User: I have two sequences to work from, numbered in order along each chain.
Target, methionine--tRNA ligase from Nocardia (possibly one domain of it): MIEIDDFTKIDIRVGTVVECTEIAGSHSILRLTVDFGDGVSRTVLSGLKKLYSPADLLGYSFAFIVNLRPRVMMGQESQGMMLTIESDPPALLPVSPEIAPGSRLL
Starting binder, a nanobody: QVQLQESGGGLVQAGGSLRLSCAASGSIDNILRMGWYRQAPGKEREFVAAIRNDGSTRYADSVKGRFTISRDNAKNTVYLQMNSLKPEDTAVYYCAVLILDGFYEYYWGQGTQVTVSS

Backbone model:
């Protein structure tokens, strides 16, 4: 059980994927460049390569946790985490294109 | 950085059995789920079975009752016992590990061929 103050520590924002590339030497990781509005973008790594293609992600908006401690993988720093549905296979959770990048989730 | 070592694939006659193994090593402290997917030629990769860190299991309808997934937590190894094999089970079987360690990541094995002859 958590308190409401624990939840409010989590910063979740709408981001639009504006770039999606592979990382050399990785068969599982996609490198996303995610626009959060106001000239703010971040690199987000995701292990979805075998499940989804760039066409499934590029140009679409999703929810991201943006205040996790950055992690380095394959020489790349990941500055957030895309929220997905834990199903079999994992499902994407797209955000309507009318919603501005940078919008908070509550 | 997770490494997956699969074993146990091969050729078997219809009605036979195989047991697949997949050992995970490396940065594995935050494994949420281990499982198996398969891919037949010309088809998309499909879910077979998964086991969560709490021991709960899920199976694709096509394998339910014939396949059993289990996990040895001390060895970070997942097993797939495949009984009553059918020719339509022929595929490359991929171990899949879901880790949450600063981001969600699905790690995939190289795959092991399972061929079921009639």
């Amino acid at each position: 059980m958590i308190e409401i103050d624990d939840f409010t520590k989590i910063d979740i924002r709408v981001g639009t994927v504006v770039e999606c590339t592979e990382i050399a030497g990785s068969h599982s990781i996609l490198r996303l460049t995610v626009d959060f509005g106001d000239g703010v973008s971040r690199t987000v790594l995701s292990g979805l390569k075998k499940l989804y293609s760039p066409a499934d992600l590029l140009g679409y908006s999703f929810a991201f946790i943006v205040n996790l401690r950055p992690r380095v993988m394959m020489g790349q720093e990941s500055q957030g985490m895309m929220l997905t549905i834990e199903s079999d296979p994992p499902a994407l959770l797209p955000v309507s294109p009318e919603i501005a990048p940078g919008s908070r989730l509550l | 950085q997770v490494q997956l070592q699969e074993s146990g694939g091969g050729l078997v006659q219809a009605g036979g059995s195989l047991r697949l193994s997949c050992a995970a090593s490396g940065s594995i402290d935050n494994i949420l789920r281990m499982g198996w997917y398969r891919q037949a030629p010309g088809k998309e990769r499909e879910f077979v079975a998964a086991i969560r860190n709490d021991g709960s299991t899920r199976y694709a309808d096509s394998v339910k009752g014939r396949f059993t997934i289990s996990r040895d937590n001390a060895k970070n190894t997942v097993y797939l016992q495949m009984n009553s094999l059918k020719p339509e089970d022929t595929a490359v079987y991929y171990c899949a590990v879901l880790i949450l360690d600063g981001f969600y990541e699905y790690y995939w094995g190289q795959g092991t061929q399972v061929t079921v002859s009639s």
Which part of the target is in play?

Expert: A patch built from strands and loops. The strands supply the target's Leu45, Ser46, Arg71, Val72, Met73 and Ser78. The loops supply Gly25 to Ile29, Gly47, Lys50, Leu51, Leu68, Gly80 to Met82, Thr84, Glu86 to Asp88, Pro89 and Pro90. So the site mixes greasy surface with acidic residues (Glu86, Asp88) and basic ones (Lys50, Arg71). The structures are computed, and so are the verdicts on binding, which come from how well each predicted interface scores; nothing here is measured.

User: The first step is Y106R, in the binder's third CDR loop. It swaps an aromatic side chain for a long, positively charged one. What happens?

Expert: By the model, the mutant is less likely to bind than the starting design, which remains the best design so far. Neither version is placed on the target with confidence, so there are no trustworthy contacts at residue 106 to compare, and the cause stays open.

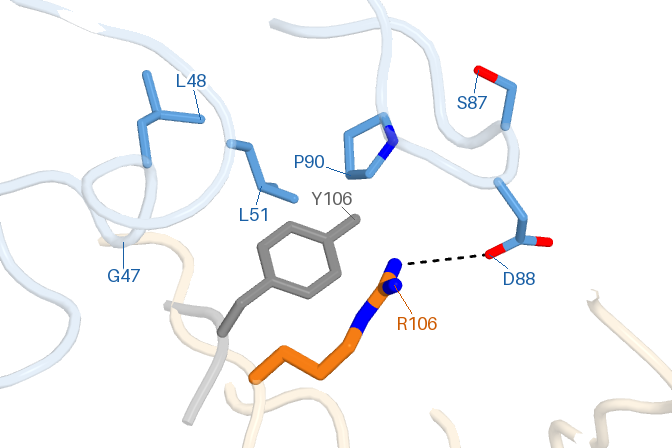
Y106R in close-up, old side chain gray and new one orange, with target residues including Gly47, Leu51 and Pro90 in blue. Dashes in these pictures mark polar contacts in a single prediction; the discussion ignores those that don't recur across predictions.

User: Next is R33E, in the first CDR loop, which reverses a charge from positive to negative. How does it do?

Expert: It is less likely to bind, by the model, and the starting design is kept. Again neither placement is reliable, so contacts can't explain the drop. The target's Glu86 and Asp88 are both acidic, so a negative charge near them would probably be unwelcome, but that is a guess from charge alone.

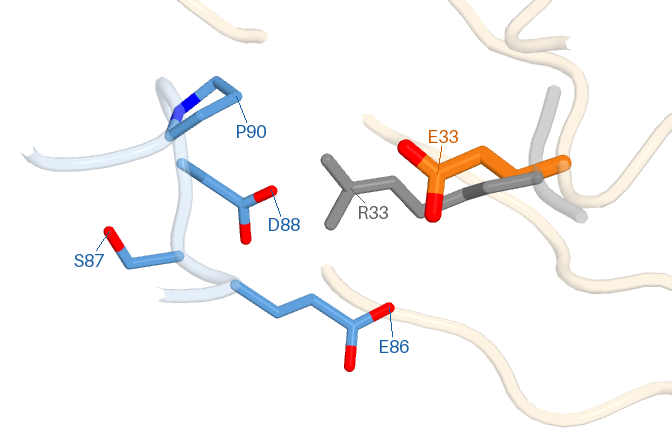
R33E in close-up, with the target's Glu86, Ser87, Asp88 and Pro90.

User: The next step is Y107D, near the end of the third CDR loop. A large aromatic residue becomes a small acidic one. What does the model say?

Expert: The mutant is much more likely to bind, by the model, and becomes the best design so far. Tyr107 had no dependable contacts because the starting design had no dependable placement. With Asp107 the complex is predicted confidently: this residue forms a salt bridge with the target's Lys50, lies against it, and hydrogen-bonds to the target's His27. The likely reason is charge, a negative side chain meeting a positive lysine.

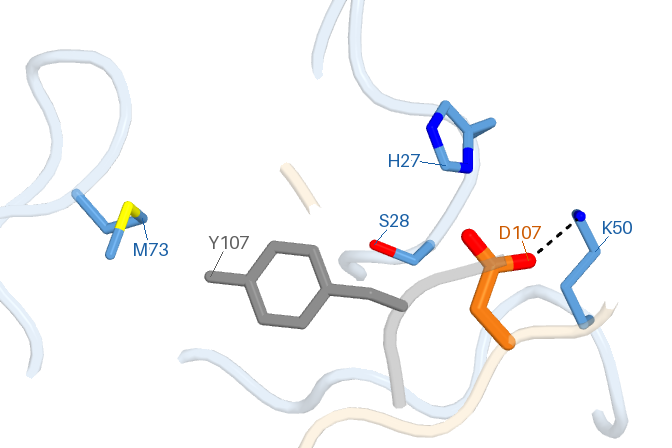
Y107D in close-up, with the target's His27, Ser28, Lys50 and Met73.

User: Now L100V, also in the third CDR loop, trims one greasy side chain to a slightly smaller one. Does that matter?

Expert: Hardly: by the model it is about as likely to bind as before, and Leu100 stays in the best design so far. Leucine and valine both rest against the target's Met81. Both are hydrophobic, which probably explains why the exchange is neutral.

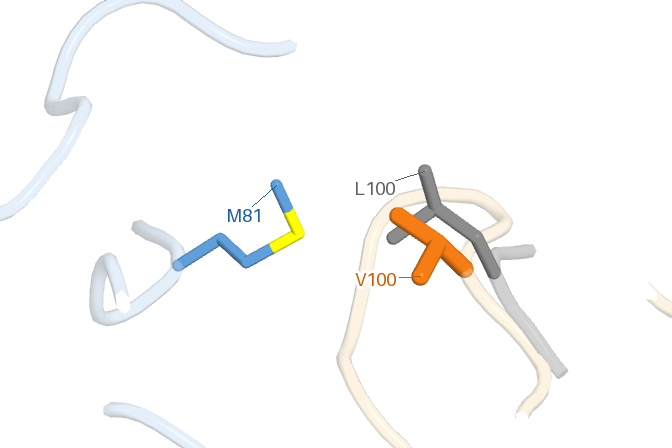
L100V in close-up, with the target's Met81.

User: What about R52Y in the second CDR loop, where a positive charge gives way to an aromatic ring?

Expert: This one is much less likely to bind, by the model, so Arg52 is retained. In the best design so far, Arg52 makes a salt bridge with the target's Glu86. Tyrosine carries no charge to replace it, and the mutant is no longer placed confidently. Loss of that charge pairing is the probable cause.

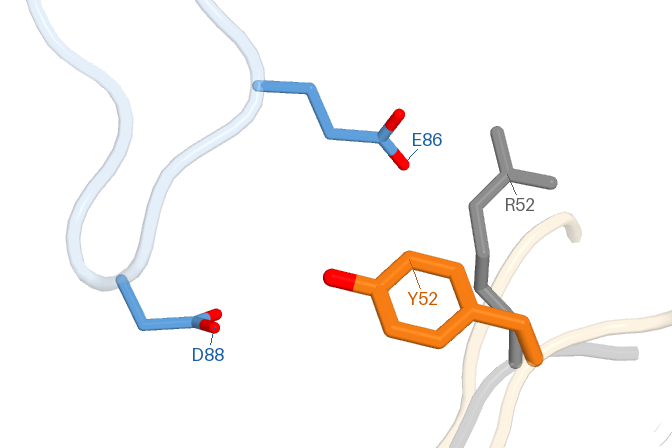
R52Y in close-up, with the target's Glu86 and Asp88.

User: The following step is Y104H, in the middle of the third CDR loop, from one ring to a smaller, more polar one. What is the result?

Expert: By the model, binding becomes less likely, and Tyr104 stays. Before, Tyr104 pairs backbone to backbone with the target's Gly47 and sits against Leu48 and Pro90. His104 instead touches the target's Ser46 and Met73, and the whole binder shifts. Binder residues Arg45, Phe103 and Tyr106 pick up new contacts, while Gln1 loses its hydrogen bonds to the target's Gly25 and His27. With so much moving at once, the drop can't be pinned on one contact.

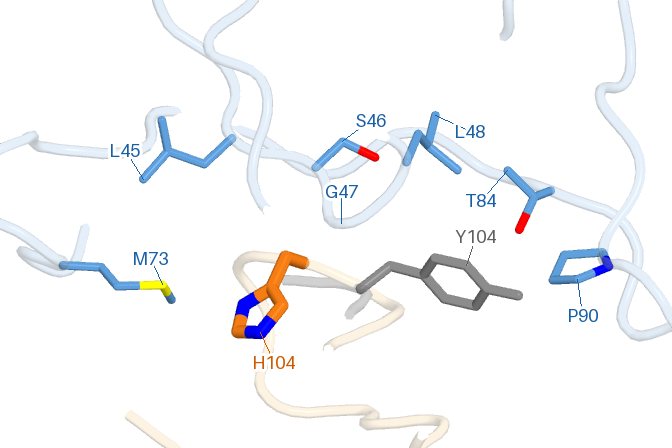
Y104H in close-up, with target residues including Ser46, Gly47, Leu48, Met73 and Pro90.

User: Then L32Y, in the first CDR loop, puts a large aromatic residue where a leucine was. Better or worse?

Expert: Neither; the model rates it about as likely to bind, and Leu32 is kept. Leu32 only just reaches the target's Glu86, whereas Tyr32 lies against it. The backbones of binder residues Val2 and Trp108 also gain hydrogen bonds, to the target's His27 and Lys50. In exchange, the binder's Leu98 loses its contact with Glu86. The added contacts bring no predicted benefit.

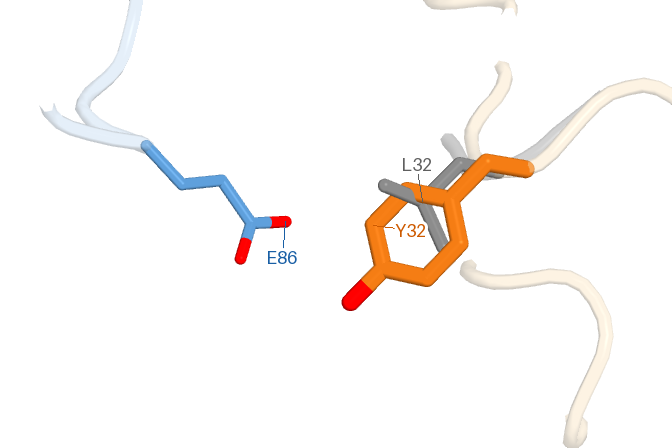
L32Y in close-up, with the target's Glu86.

User: A50K, in the second CDR loop, exchanges a tiny side chain for a long, positive one. Does the model respond?

Expert: Not noticeably: the mutant is about as likely to bind, and Ala50 remains in the best design so far. Ala50 is barely within reach of the target's Asp88, while Lys50 of the binder forms a salt bridge with it. Yet the binder's Arg33 gives up its own salt bridge with the target's Glu86. One charge pairing gained and another lost may be why the result is flat.

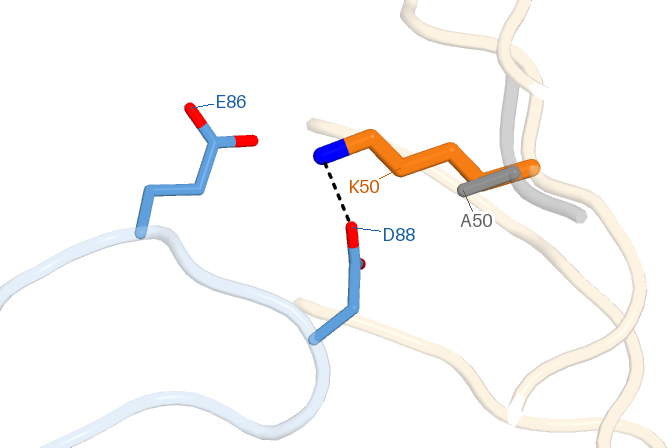
A50K in close-up, with the target's Glu86 and Asp88.

User: Back to position 106 with Y106E, which puts a negative charge in place of the aromatic ring. What now?

Expert: The mutant is much less likely to bind, by the model, and Tyr106 stays. In the best design so far, Tyr106 packs against the target's Leu51 and Pro90 and pairs through its backbone with Gly47. With glutamate there, the confident placement disappears. A charged side chain is probably a poor match for that greasy spot.

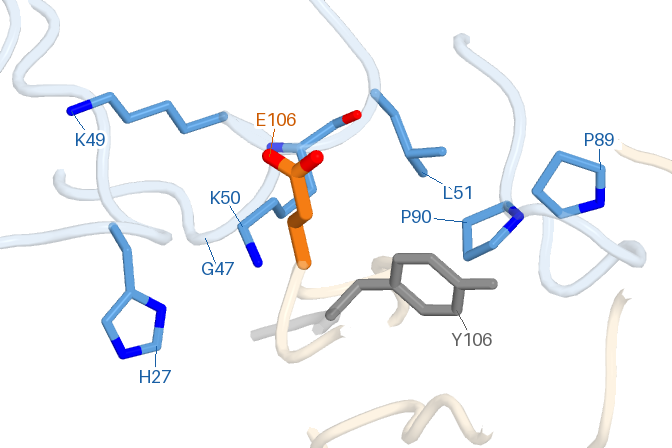
Y106E laid onto the earlier design's pose, with target residues including Gly47, Leu51 and Pro90.

User: The same position again: Y106F keeps the ring but removes its hydroxyl group. How does that fare?

Expert: By the model it is more likely to bind, and it becomes the best design so far. Phe106 keeps every contact Tyr106 had with the target's Gly47, Leu51 and Pro90. Nearby, the binder's Leu98 now touches Pro90, and its Phe103 touches Ser46 and Gly47. A plain hydrophobic ring probably suits Leu51 and Pro90 better than one with a polar group.

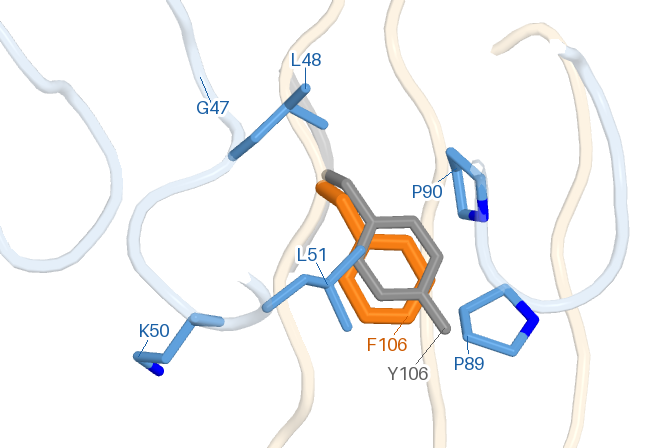
Y106F in close-up, with target residues including Gly47, Leu51 and Pro90.

User: E105Q, next door in the third CDR loop, removes a negative charge but keeps the size. What follows?

Expert: Little changes: it is about as likely to bind, by the model, and Glu105 is kept. Glu105 hydrogen-bonds to the target's Ser28 and touches both Ser28 and Gly47; Gln105 keeps only the Gly47 contact. The binder's Gln1 also loses its hydrogen bond to the backbone of the target's Gly25. The model seems to place little weight on these losses.

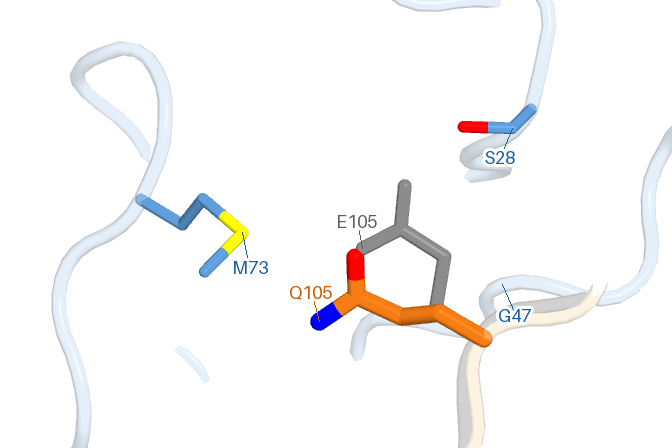
E105Q in close-up, with the target's Ser28, Gly47 and Met73.

User: L32K returns to the first CDR loop, this time with a positive charge. Does it change the prediction?

Expert: It doesn't; binding is about as likely, by the model, and Leu32 stays. Leu32 now packs against the target's Glu86, and Lys32 replaces that with a salt bridge. The binder's Asp107 also touches the target's Ser28. Opposite charges meet here, yet the prediction is level, and the contacts don't say why.

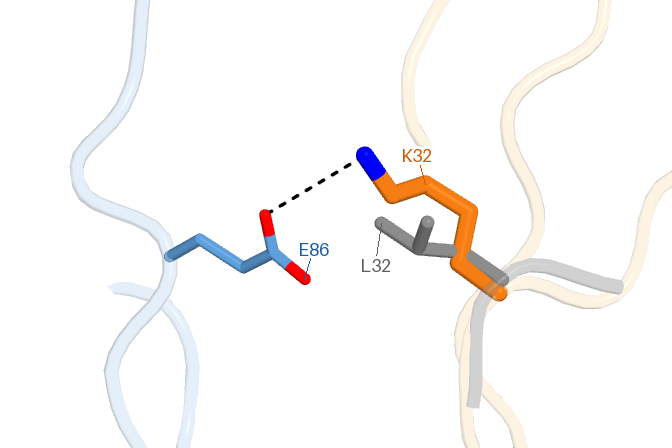
L32K in close-up, with the target's Glu86.

User: F103L, in the third CDR loop, trades an aromatic ring for a smaller greasy side chain. What is the verdict?

Expert: About as likely to bind, by the model, so Phe103 is retained. Phe103 touches the target's Ile29, Leu45, Ser46, Gly47 and Met73; Leu103 keeps only Leu45 and Met73. Staying hydrophobic against those two residues may be enough to hold the prediction steady.

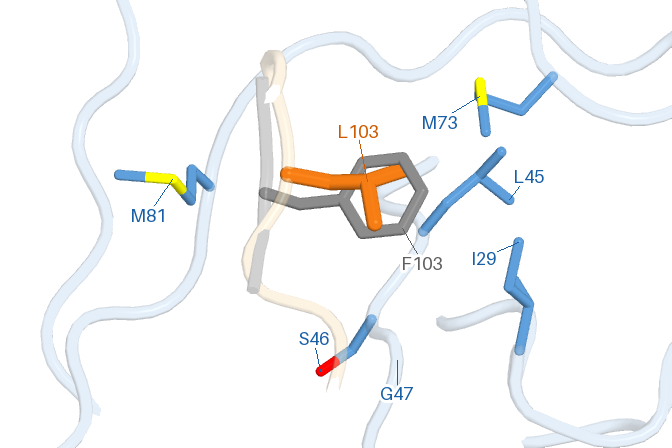
F103L in close-up, with target residues including Ile29, Leu45, Gly47 and Met73.

User: Position 32 once more, with L32H. Does a polar ring make a difference?

Expert: No clear one: the mutant is about as likely to bind, by the model, and the best design so far is unchanged. His32 hydrogen-bonds to the target's Glu86 where Leu32 packed against it. Other binder residues trade contacts: Gln1, Tyr104 and Asp107 gain some, while Leu98 and Phe103 lose some. Gains and losses may simply offset each other.

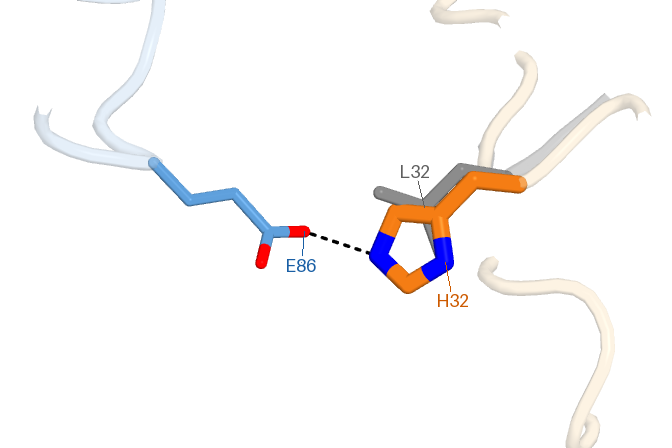
L32H in close-up, with the target's Glu86.

User: Now F106I: still hydrophobic, but branched rather than aromatic. How does it compare?

Expert: It is much less likely to bind, by the model, and Phe106 stays. Surprisingly, Ile106 keeps the same listed contacts with the target's Gly47, Leu51 and Pro90. Some losses lie elsewhere: the binder's Gln1, Tyr37 and Leu98 give up contacts with Gly25, Asp88 and Pro90. Since tyrosine and phenylalanine both do better here, the flat aromatic ring itself probably matters, beyond greasiness alone.

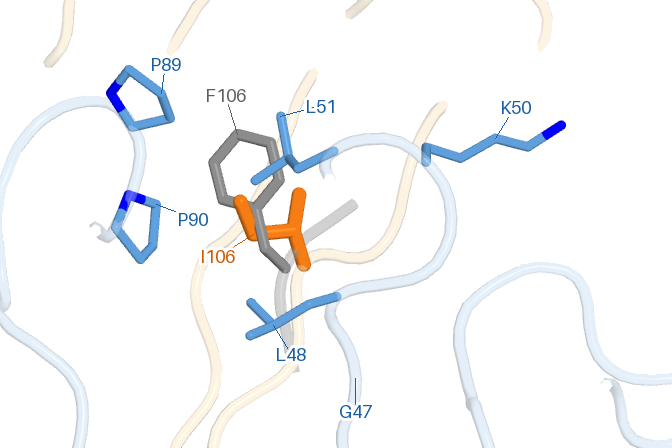
F106I in close-up, with target residues including Gly47, Leu51 and Pro90.

User: Y104N replaces the tyrosine at 104 with a small, polar side chain. What does the model make of it?

Expert: It makes binding more likely, by the model, and this is now the best design so far. Tyr104 had been pairing with the target's Gly47 through its backbone; Asn104 makes only marginal contact with Gly47, Met81, Met82 and Thr84. The binder's Phe103 takes over the backbone pairing and reaches the target's Arg71 and Ser78, though it no longer packs on Ser46 or Gly47. The binder's Asp101 also loses a salt bridge with Arg71. The benefit may come through Phe103 rather than asparagine's own contacts, but this is uncertain.

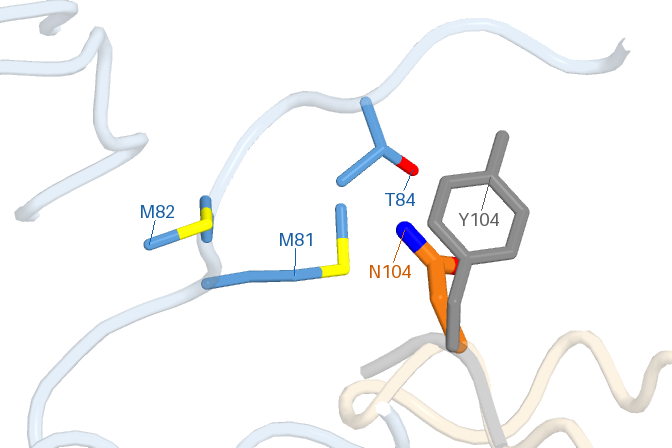
Y104N in close-up, with the target's Met81, Met82 and Thr84.

User: And F106S, which leaves a small polar side chain where the ring was?

Expert: The model finds it much less likely to bind, and Phe106 is kept. Ser106 preserves the backbone pairing with the target's Gly47 and a contact with Leu51, but loses Pro90. The binder's Gln1 also drops its hydrogen bond to Gly25. Serine is probably too small and too polar to stand in for the ring.

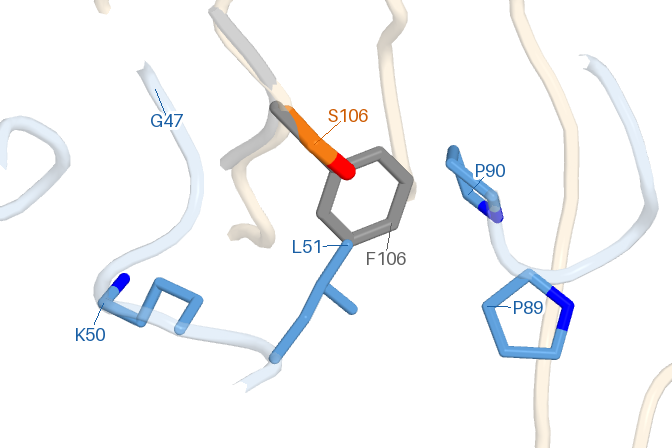
F106S in close-up, with target residues including Gly47, Leu51 and Pro90.

User: Which design ends up as the overall best, and what does it look like?

Expert: It is the one carrying Y107D, Y106F and Y104N, and by the model it is much more likely to bind than the starting design.
Final binder: QVQLQESGGGLVQAGGSLRLSCAASGSIDNILRMGWYRQAPGKEREFVAAIRNDGSTRYADSVKGRFTISRDNAKNTVYLQMNSLKPEDTAVYYCAVLILDGFNEFDWGQGTQVTVSS

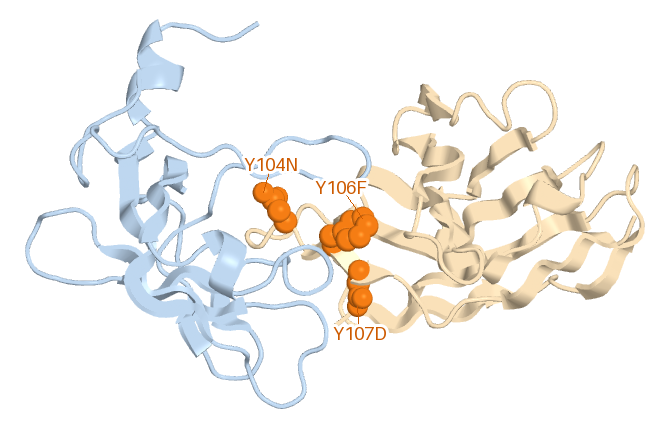
The whole final complex, target pale blue and binder pale orange, with the side chains that differ from the start as orange spheres.

User: So what does this target want from a binder?

Expert: The predictions favor an aromatic residue at binder position 106, against the target's Leu51 and Pro90. Phenylalanine does better than tyrosine, while isoleucine, serine and glutamate all do much worse. Arginine also did worse, though in a design without a reliable placement. Backbone pairing with Gly47 isn't enough, since the isoleucine and serine versions keep it.

At 107, they favor a negative charge facing the target's Lys50; aspartate brought the largest gain, though it is the only replacement tried there. At 52, they favor keeping arginine for the target's Glu86, and tyrosine is a poor substitute. Arg33 belongs to the same charged area: in the final design it bridges to both Glu86 and Asp88. Reversing its charge looked unfavorable, but only in the unplaced starting design. Arg58 also pairs with Asp88, though no step tests it.

At 104, asparagine is favored over tyrosine, and histidine did worse than tyrosine, so being smaller or more polar isn't a rule by itself. Position 103 accepts phenylalanine or leucine, and 100 accepts leucine or valine, which suggests that greasy side chains suffice there. Positions 32, 50 and 105 tolerate the changes tried, even when these add or remove a charge contact.

What to avoid, then, is losing the ring at 106 or the positive charge at 52, and assuming that every extra contact helps. These are lessons about predictions; whether any of these designs really binds is unknown.